# A helical minibinder for bacterial inosine-5'-monophosphate dehydrogenase

Target, from bacterial inosine-5'-monophosphate dehydrogenase: MRISDVLRRKGTEVATVPPGTSVRDLLAVLAEHNIGAAVVSPDGAAIAGIVSERDVVRRLNERGAALLDAPVSQIMTAEVRTCAPGDQVDDLRRTMTEHRIRHLPVVDGGRLAGIVSIGDVVKSAIDALESEREHLVDYIQRAP

Starting binder: EDAAYFLKSAENEKAREKLREFLTYLDDDEEDFLDAIRRVAEEYDPTLRALFKVLAAALEDDDVDIDEIKGVIENFLA

Structure prediction before any mutation:
Amino acid sequence: MRISDVLRRKGTEVATVPPGTSVRDLLAVLAEHNIGAAVVSPDGAAIAGIVSERDVVRRLNERGAALLDAPVSQIMTAEVRTCAPGDQVDDLRRTMTEHRIRHLPVVDGGRLAGIVSIGDVVKSAIDALESEREHLVDYIQRAP
Amino acid sequence: EDAAYFLKSAENEKAREKLREFLTYLDDDEEDFLDAIRRVAEEYDPTLRALFKVLAAALEDDDVDIDEIKGVIENFLA
């Protein structure tokens, strides 16, 4: 199973915000789109960083309500690991778990093509195992 | 437009009272806490509503724990 299969199931939508976007406006984006992370991009193409619900909660916990008017560039993760549509789900699950990565942008041909969460990757791996088990049960029940 | 002004308006004072109430109900029953947050989010201004939706989503996804949520609320009340 490849990351492209995960995107086909969940969709390829990814929210972007400019680096100067306020944390207040970022909250609105996350809440309105019901998403756990947004990509920080100055032009919709370049990846300047990633910011998650966890990042927002932790920084609000540290700095208080004054953070609401600060730009998201102050709280984003600037060193963003990415993946490709052809990457294997199990390899990515292992990488994400090992490095404690919760969200990973998908880049195809140098362009942002989507985003996957560890939950997306784990769900796809579980669904694939359940499908394989069902096919084996059907084969055994029919063949004999 | 700073965060202190946001919380001190008459409408946000009602939200501050609800935040204080939620601090008294913080426990290990995550579903009751999430339901309370969602009800408050529907009653208040768009920024506070977005904040509570994000707090609830982060807790549901196990991205944060209840103590981290409590810390955010306490800092808003400080």
């Amino acid at each position: 199973m490849r990351i492209s299969d995960v995107l086909r199931r969940k969709g390829t939508e990814v929210a972007t915000v400019p680096p100067g976007t306020s944390v207040r406006d970022l909250l609105a984006v996350l809440a309105e789109h019901n998403i756990g992370a947004a990509v920080v991009s100055p032009d919709g193409a370049a990846i300047a960083g990633i910011v998650s619900e966890r990042d927002v909660v932790r920084r609000l916990n540290e700095r208080g309500a004054a953070l609401l008017d600060a730009p998201v560039s102050q709280i984003m993760t600037a060193e963003v690991r990415t993946c490709a549509p052809g990457d294997q789900v199990d390899d990515l699950r292992r990488t994400m778990t090992e490095h404690r990565i919760r969200h990973l942008p998908v880049v195809d041909g140098g362009r942002l093509a989507g985003i996957v969460s560890i939950g997306d990757v784990v769900k796809s791996a579980i669904d694939a195992l359940e499908s394989e088990r069902e096919h084996l049960v059907d084969y055994i029940q029919r063949a004999p | 437009e700073d965060a202190a002004y946001f919380l001190k308006s008459a409408e946000n004072e009602k939200a501050r009272e609800k935040l204080r109430e939620f601090l008294t109900y913080l426990d290990d029953d995550e579903e009751d806490f999430l339901d309370a947050i969602r009800r408050v989010a529907e009653e208040y201004d768009p920024t506070l509503r977005a904040l509570f939706k994000v707090l609830a989503a982060a807790l549901e996804d196990d991205d944060v724990d209840i103590d981290e949520i409590k810390g955010v609320i306490e800092n808003f009340l400080a």

The site on the target combined a hydrophobic surface (Leu27, Leu30, Val57, Leu60, Leu68) with charged side chains (Arg24, Glu53, Arg54, Arg58, Asp69, Arg102). The 78-residue binder approached it mainly through helices 4 and 5 and the loop between them.

All structures and effects on binding described here were computed, not measured. Each candidate was built from the best design so far, the incumbent, and compared with it. Mutations always refer to the binder, and target residues are identified as such.

## Helices 4 and 5 and their surroundings

The first candidate combined Glu68Gln and Phe76Trp in helix 5. Glu68 grazed target Val57, Arg58 and Asn61, while Phe76 rested against target Leu60, Ala65 and Leu68. Predicted affinity was far lower, and no reliable binding mode emerged. The larger indole may have crowded the space that the phenyl ring occupied.

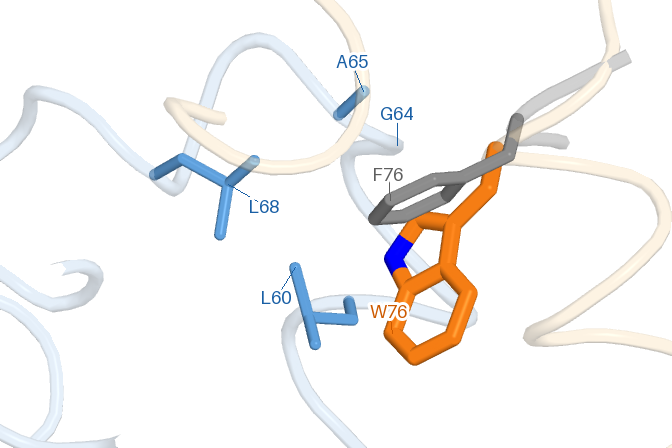
Phe76Trp overlaid on the incumbent's pose near target Leu60, Ala65 and Leu68, with the old side chain gray, the new one orange and target residues blue. Throughout, dashed lines are the polar contacts of just the one model drawn; the discussion ignores those that don't recur across predictions.

Next came Leu51Trp, Asp61Glu and Asp62Leu. Leu51 packed against target Leu27, Asp61 lay near the like charge of target Glu53, and Asp62 brushed target Arg102. This candidate ranked far lower and could not be placed with confidence. Tryptophan may have been too bulky at 51, and glutamate preserved the negative charge at 61.

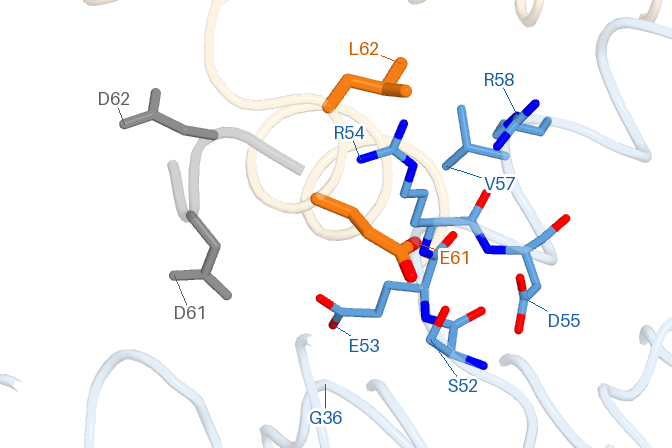
Asp61Glu and Asp62Leu overlaid on the incumbent's pose near target Glu53, Arg54 and Val57.

Asp2Lys, Thr47Gln and Lys53Phe altered a marginal contact with target Asp69 and packing against target Arg24 and Ala31, respectively. The result was a large predicted loss. With no dependable complex to inspect, the cause remained unclear.

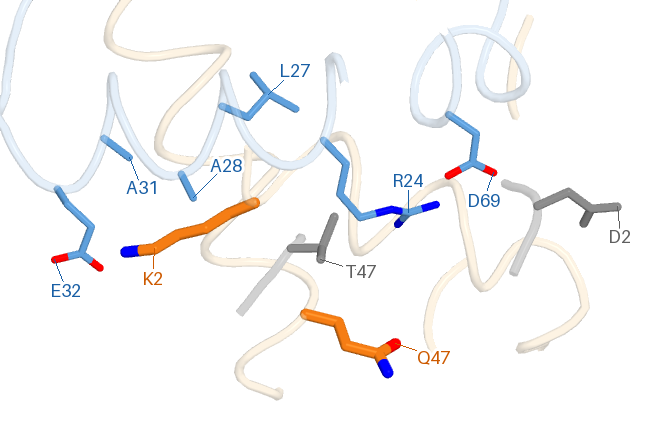
Asp2Lys and Thr47Gln overlaid on the incumbent's pose near target Arg24, Leu27 and Asp69.

Thr47Tyr, again beside target Arg24, was paired with Asn75Glu. Asn75 hydrogen-bonded to the backbone of target Asn61 and touched target Gly64. The pair was predicted to be strongly deleterious, leaving the binder's placement uncertain. An aromatic ring may not fit at 47, and a carboxylate is a poor partner for backbone carbonyls.

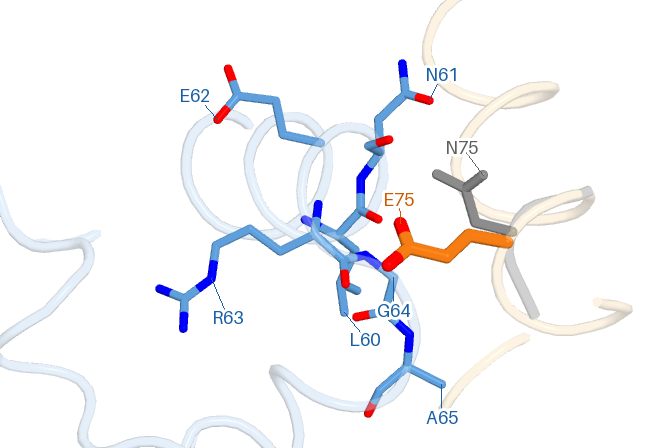
Asn75Glu overlaid on the incumbent's pose near target Asn61 and Gly64.

Another candidate carried Ala3Gln, Asp63Gln and Val72Thr. Ala3 touched target Ala65, Asp63 formed a salt bridge with target Arg102 despite nearby target Glu53, and Val72 packed against target Val57, Leu60 and Asn61. It was inferior by the score. Gln3 met target Asp69, Gln63 hydrogen-bonded to target Glu53 and Arg54, and Thr72 to the backbone of target Val57. These bonds apparently did not repay the lost salt bridge and reduced hydrophobic packing.

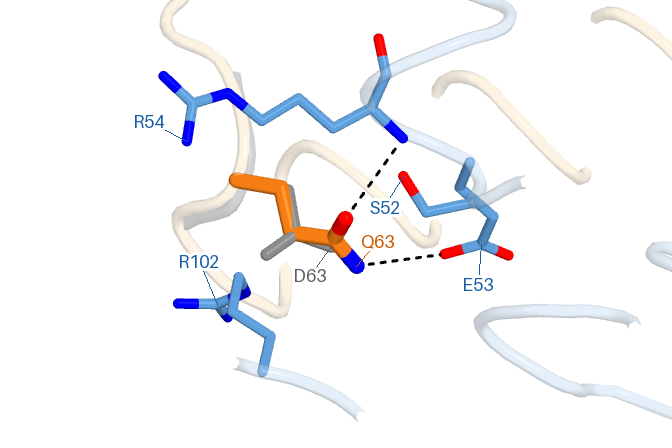
Asp63Gln with target Glu53, Arg54 and Arg102.

Leu7Met, Thr47Val and Ala58Pro followed. Besides the contact of Thr47 with target Arg24, Leu7 grazed target Ala65, and Ala58 grazed target Glu53 and Val57. Predicted affinity fell steeply, with no trustworthy pose. Proline, which cannot donate a backbone hydrogen bond, may have distorted helix 4.

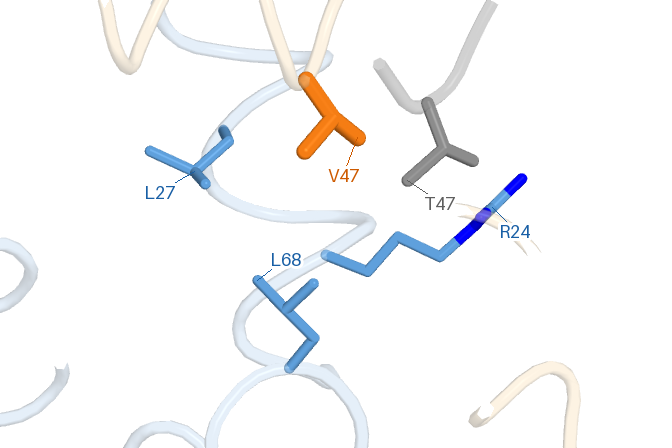
Thr47Val with target Arg24, Leu27 and Leu68.

Leu7Met was then paired with Asn75Met, replacing the amide bonded to target Asn61. The combination was predicted to be neutral, so the incumbent stayed. Met7 made no steady contact. Met75 packed against target Leu60, Gly64 and Ala65, but Leu55, Val72 and Phe76 each lost a contact, perhaps cancelling the benefit.

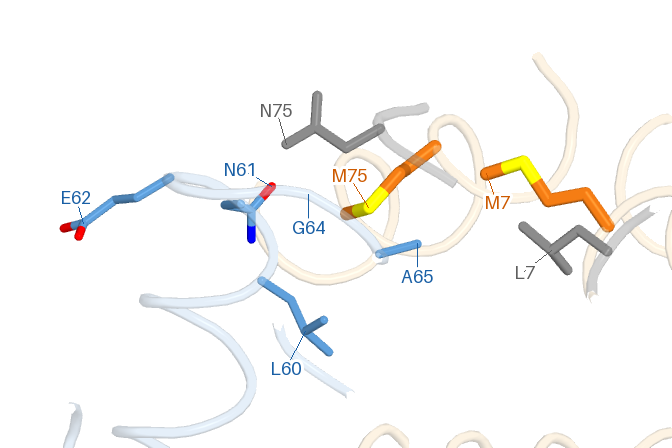
Asn75Met and Leu7Met with target Leu60, Gly64 and Ala65.

## The surface around target Glu53

Tyr44Val, Ala57Arg and Asp62Gly were tested together. Tyr44 had no steady target contact, Ala57 barely reached target Glu53, and Asp62 skimmed target Arg102. The candidate ranked higher and became the incumbent. Arg57 formed a salt bridge with target Glu53, hydrogen-bonded to the side chain and backbone of target Asn34, and packed against target Ile35. Val44 and Gly62 added no contacts, so the long, cationic arginine was the likeliest contributor, although it was not tested alone.

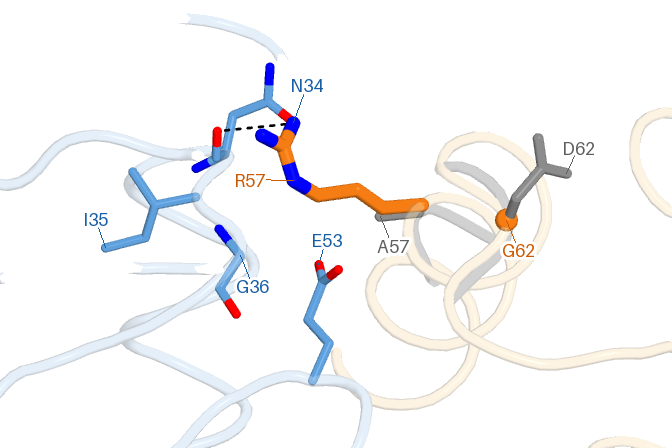
Ala57Arg and Asp62Gly with target Asn34, Ile35 and Glu53.

Ala50Leu and Leu51Tyr changed two residues lying against target Leu27, and Val72Ser changed the one against target Val57, Leu60 and Asn61. A large predicted loss followed, without a credible pose. The set probably overfilled one hydrophobic patch while underfilling another.

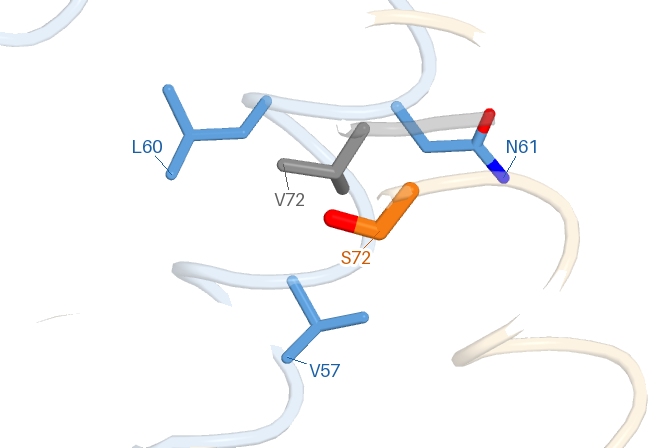
Val72Ser with target Val57, Leu60 and Asn61.

Arg57Met, Asp63Glu and Val64Asp replaced the partners of target Glu53 and Arg102, along with a valine packed against target Arg54 and Val57. Predicted affinity was lower. Met57 touched target Leu30, Asn34 and Ile35 but lacked the arginine's polar bonds. Glu63 kept its salt bridge, and Asp64 gained one with target Arg54, while Glu68 lost its own with target Arg58. Removing a positive charge near target Glu53 and adding a negative one was plausibly costly.

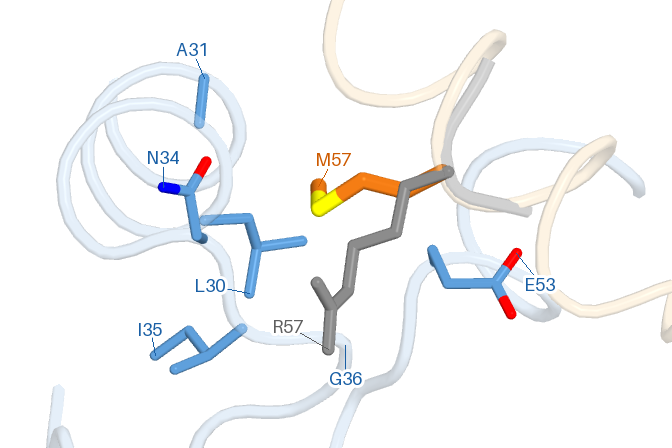
Arg57Met with target Leu30, Asn34, Ile35 and Glu53.

Ala36Val, away from the interface in helix 3, accompanied Asp61Tyr, which replaced an acid close to target Glu53. This candidate was superior by the score and took over as incumbent. Neither new residue contacted the target steadily, so relief of charge repulsion seemed the best explanation, though Val36 may have contributed.

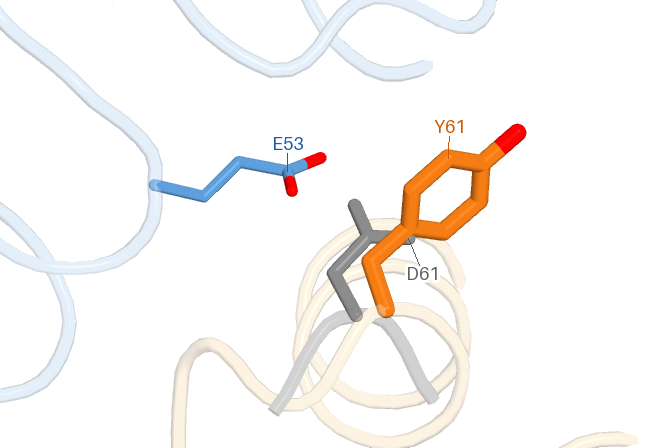
Asp61Tyr with target Glu53.

## Along both contact helices

The next set comprised Thr47Val, Asp65Glu and Phe76Met. Thr47 touched target Arg24, Asp65 had no steady partner, and Phe76 spanned target Leu60, Ala65 and Leu68. It ranked lower. Val47 and Glu65 behaved like their predecessors, but Met76 retained only target Ala65, suggesting that the ring's contact with both leucines mattered.

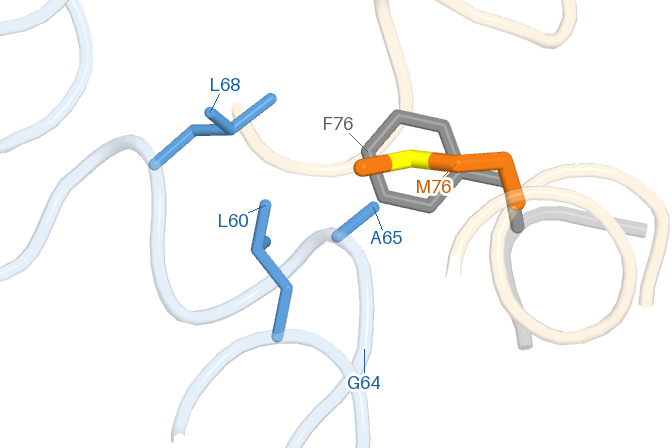
Phe76Met with target Leu60, Ala65 and Leu68.

Ala58Thr and Gly62Ile changed residues that only brushed target Glu53 and Arg102, respectively. They were predicted to be strongly deleterious. Thr58 remained marginal and Ile62 found no partner. Elsewhere, Val64 lost target Val57, while Thr47 and Tyr61 gained hydrogen bonds. The contacts did not explain so large a drop; β-branched side chains may have strained the helix end and loop.

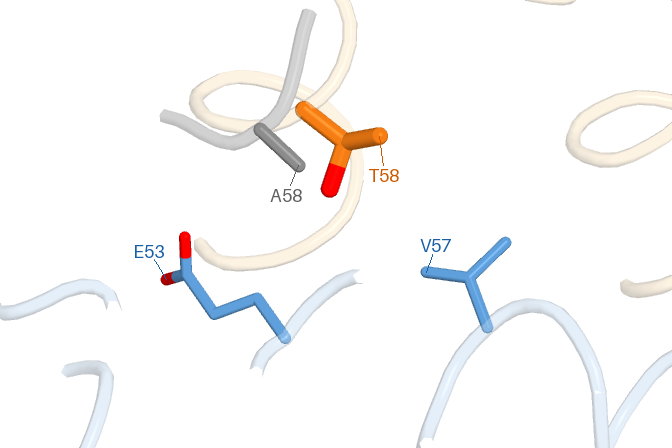
Ala58Thr with target Glu53 and Val57.

Thr47Trp, Val54Leu and Glu68Met came next. Thr47 lay against target Arg24, Val54 nestled among target Leu27, Leu30 and Glu53, and the Glu68 backbone bonded to target Asn61. The candidate was far inferior by the score. Trp47 shifted to target Leu68, Leu54 exchanged target Leu30 for Val56 and Val57, and Met68 packed against target Val57, Arg58 and Asn61 without the hydrogen bond. The added bulk may have unseated the helices.

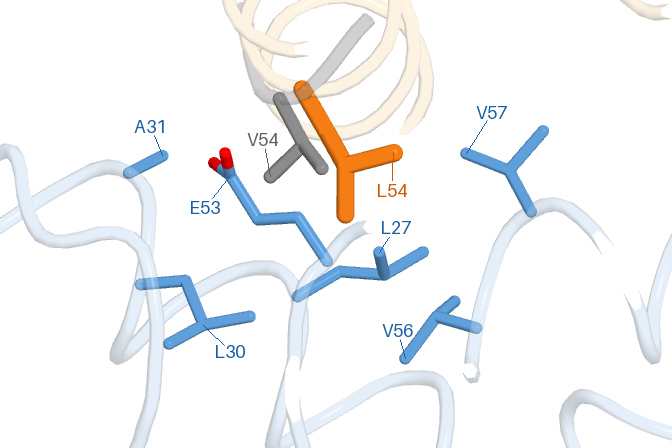
Val54Leu with target Leu27, Leu30, Glu53, Val56 and Val57.

Glu17Ala and Pro46Gly, both at positions without steady target contacts, were combined with Asn75Thr, at the residue bonded to the backbone of target Asn61. The outcome was a predicted gain, and all three were carried forward. Thr75 packed against target Gly64, and Thr47 additionally reached target Leu68. Gly46 may have let the start of helix 4 settle closer, but the individual contributions were unresolved.

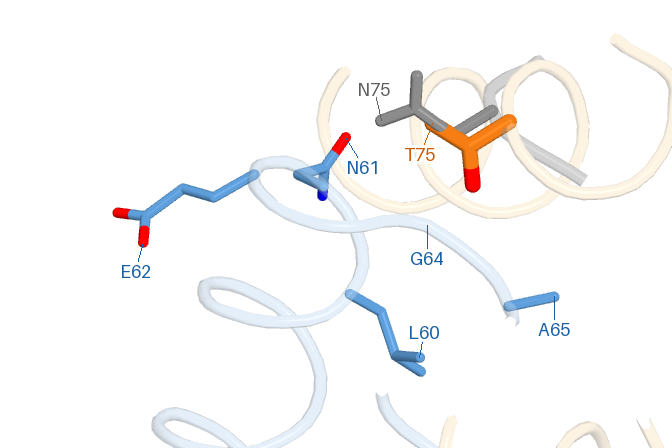
Asn75Thr with target Leu60, Asn61, Gly64 and Ala65.

## Helix 1, the loop and the central contacts

Ala3Pro changed a residue grazing target Asp69, while Lys8Arg and Glu74Arg changed two with no steady partners. Predicted affinity was essentially unchanged, and the incumbent was retained. Pro3 touched target Leu68 and neither arginine engaged the target, consistent with a tolerant periphery.

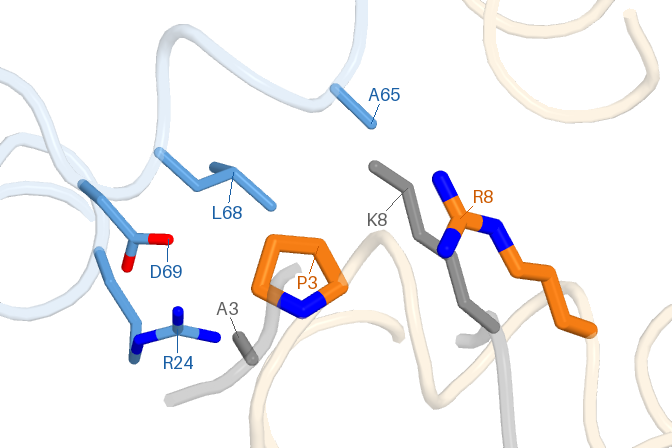
Ala3Pro and Lys8Arg with target Arg24, Ala65, Leu68 and Asp69.

Val54Ile, Val64Ala and Glu68Pro were introduced together. Val54 touched target Leu27, Leu30 and Glu53, and Val64 touched target Val57. Glu68 made a salt bridge with target Arg58 and a backbone hydrogen bond to target Asn61. The candidate ranked far lower. Ile54 and Ala64 kept the same partners, but Pro68 lost both interactions and may have disturbed helix 5, making it the leading suspect.

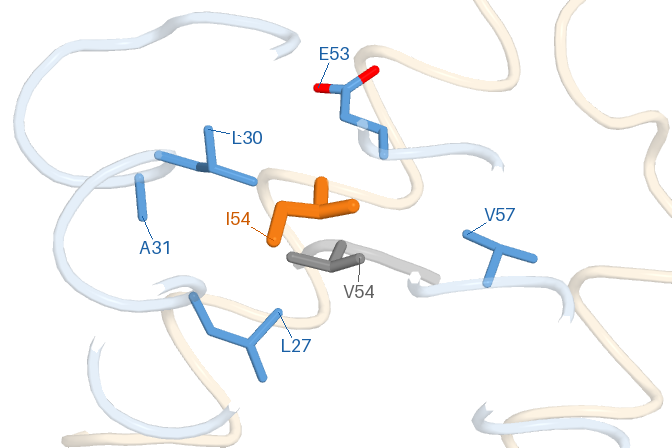
Val54Ile with target Leu27, Leu30 and Glu53.

Ala58Glu, Gly62Lys and Thr75Gln replaced an alanine against target Glu53, a glycine with no steady contact and a threonine against target Gly64. A predicted loss resulted. Gln75 hydrogen-bonded to the backbone of target Leu60, Asn61 and Ala65, Glu58 formed a salt bridge with target Arg102, and Lys62 stayed unengaged. However, Glu58 sat near target Glu53, while Val54 lost target Leu30 and Val64 lost target Val57. Repulsion and lost packing may have outweighed the new bonds.

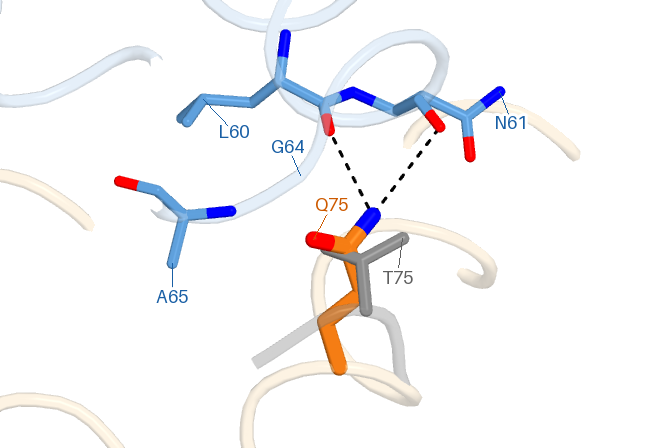
Thr75Gln with target Leu60, Asn61, Gly64 and Ala65.

Val54Phe, Arg57Leu and Phe76Arg altered the packing against target Leu27 and Leu30, the bonds to target Asn34 and Glu53, and the packing against target Leu60 and Leu68, respectively. Predicted affinity was far lower, and no convincing complex formed. Crowding at 54, a lost salt bridge and a charge on a hydrophobic patch could each have contributed.

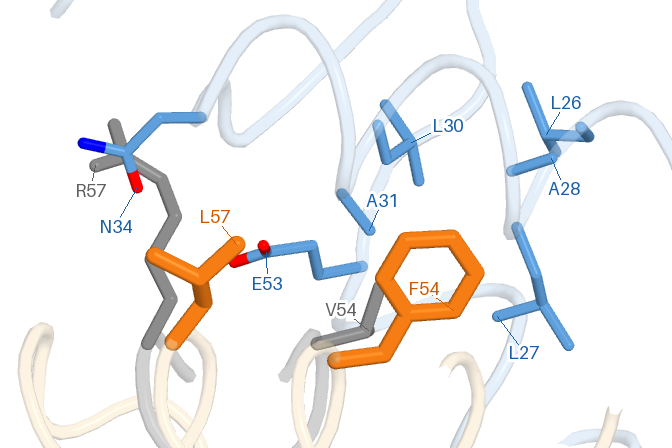
Val54Phe and Arg57Leu overlaid on the incumbent's pose near target Leu27, Leu30, Asn34 and Glu53.

## The interface as a whole

The best design carried Glu17Ala, Ala36Val, Tyr44Val, Pro46Gly, Ala57Arg, Asp61Tyr, Asp62Gly and Asn75Thr. It ranked far higher than the starting binder, with a confidently predicted interface.

Final binder: EDAAYFLKSAENEKARAKLREFLTYLDDDEEDFLDVIRRVAEEVDGTLRALFKVLARALEYGDVDIDEIKGVIETFLA

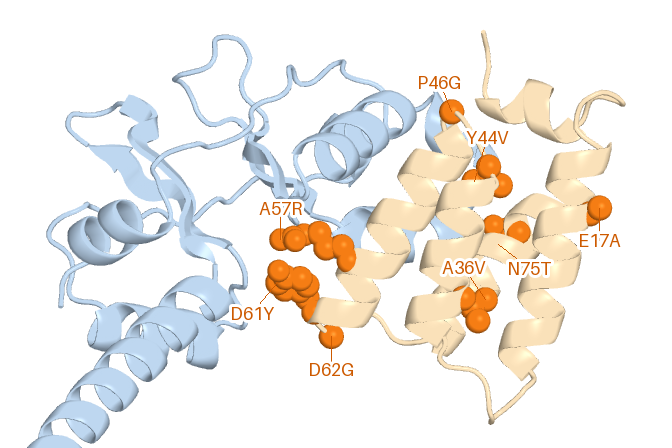
The final complex, with the target pale blue, the binder pale orange and side chains that differ from the start as orange spheres.

Because mutations were always tested in groups, the preferences at single positions are inferences. The predictions favored closely fitted hydrophobic residues: Ala50, Leu51 and Val54 against target Leu27, Val64 and Val72 against target Val57, and Phe76 across target Leu60, Ala65 and Leu68. Compact side chains suited positions 47 and 58, and threonine suited 75.

Around target Glu53, they favored arginine at 57, a neutral residue at 61 and glycine at 62. Acids were retained where they paired with target arginines, Asp63 with Arg102 and Glu68 with Arg58.

The predictions argued against large aromatics at 47, 51 and 54, polar replacements at 72, proline at 58 or 68, additional acids near target Glu53, and trading established hydrophobic packing for extra hydrogen bonds.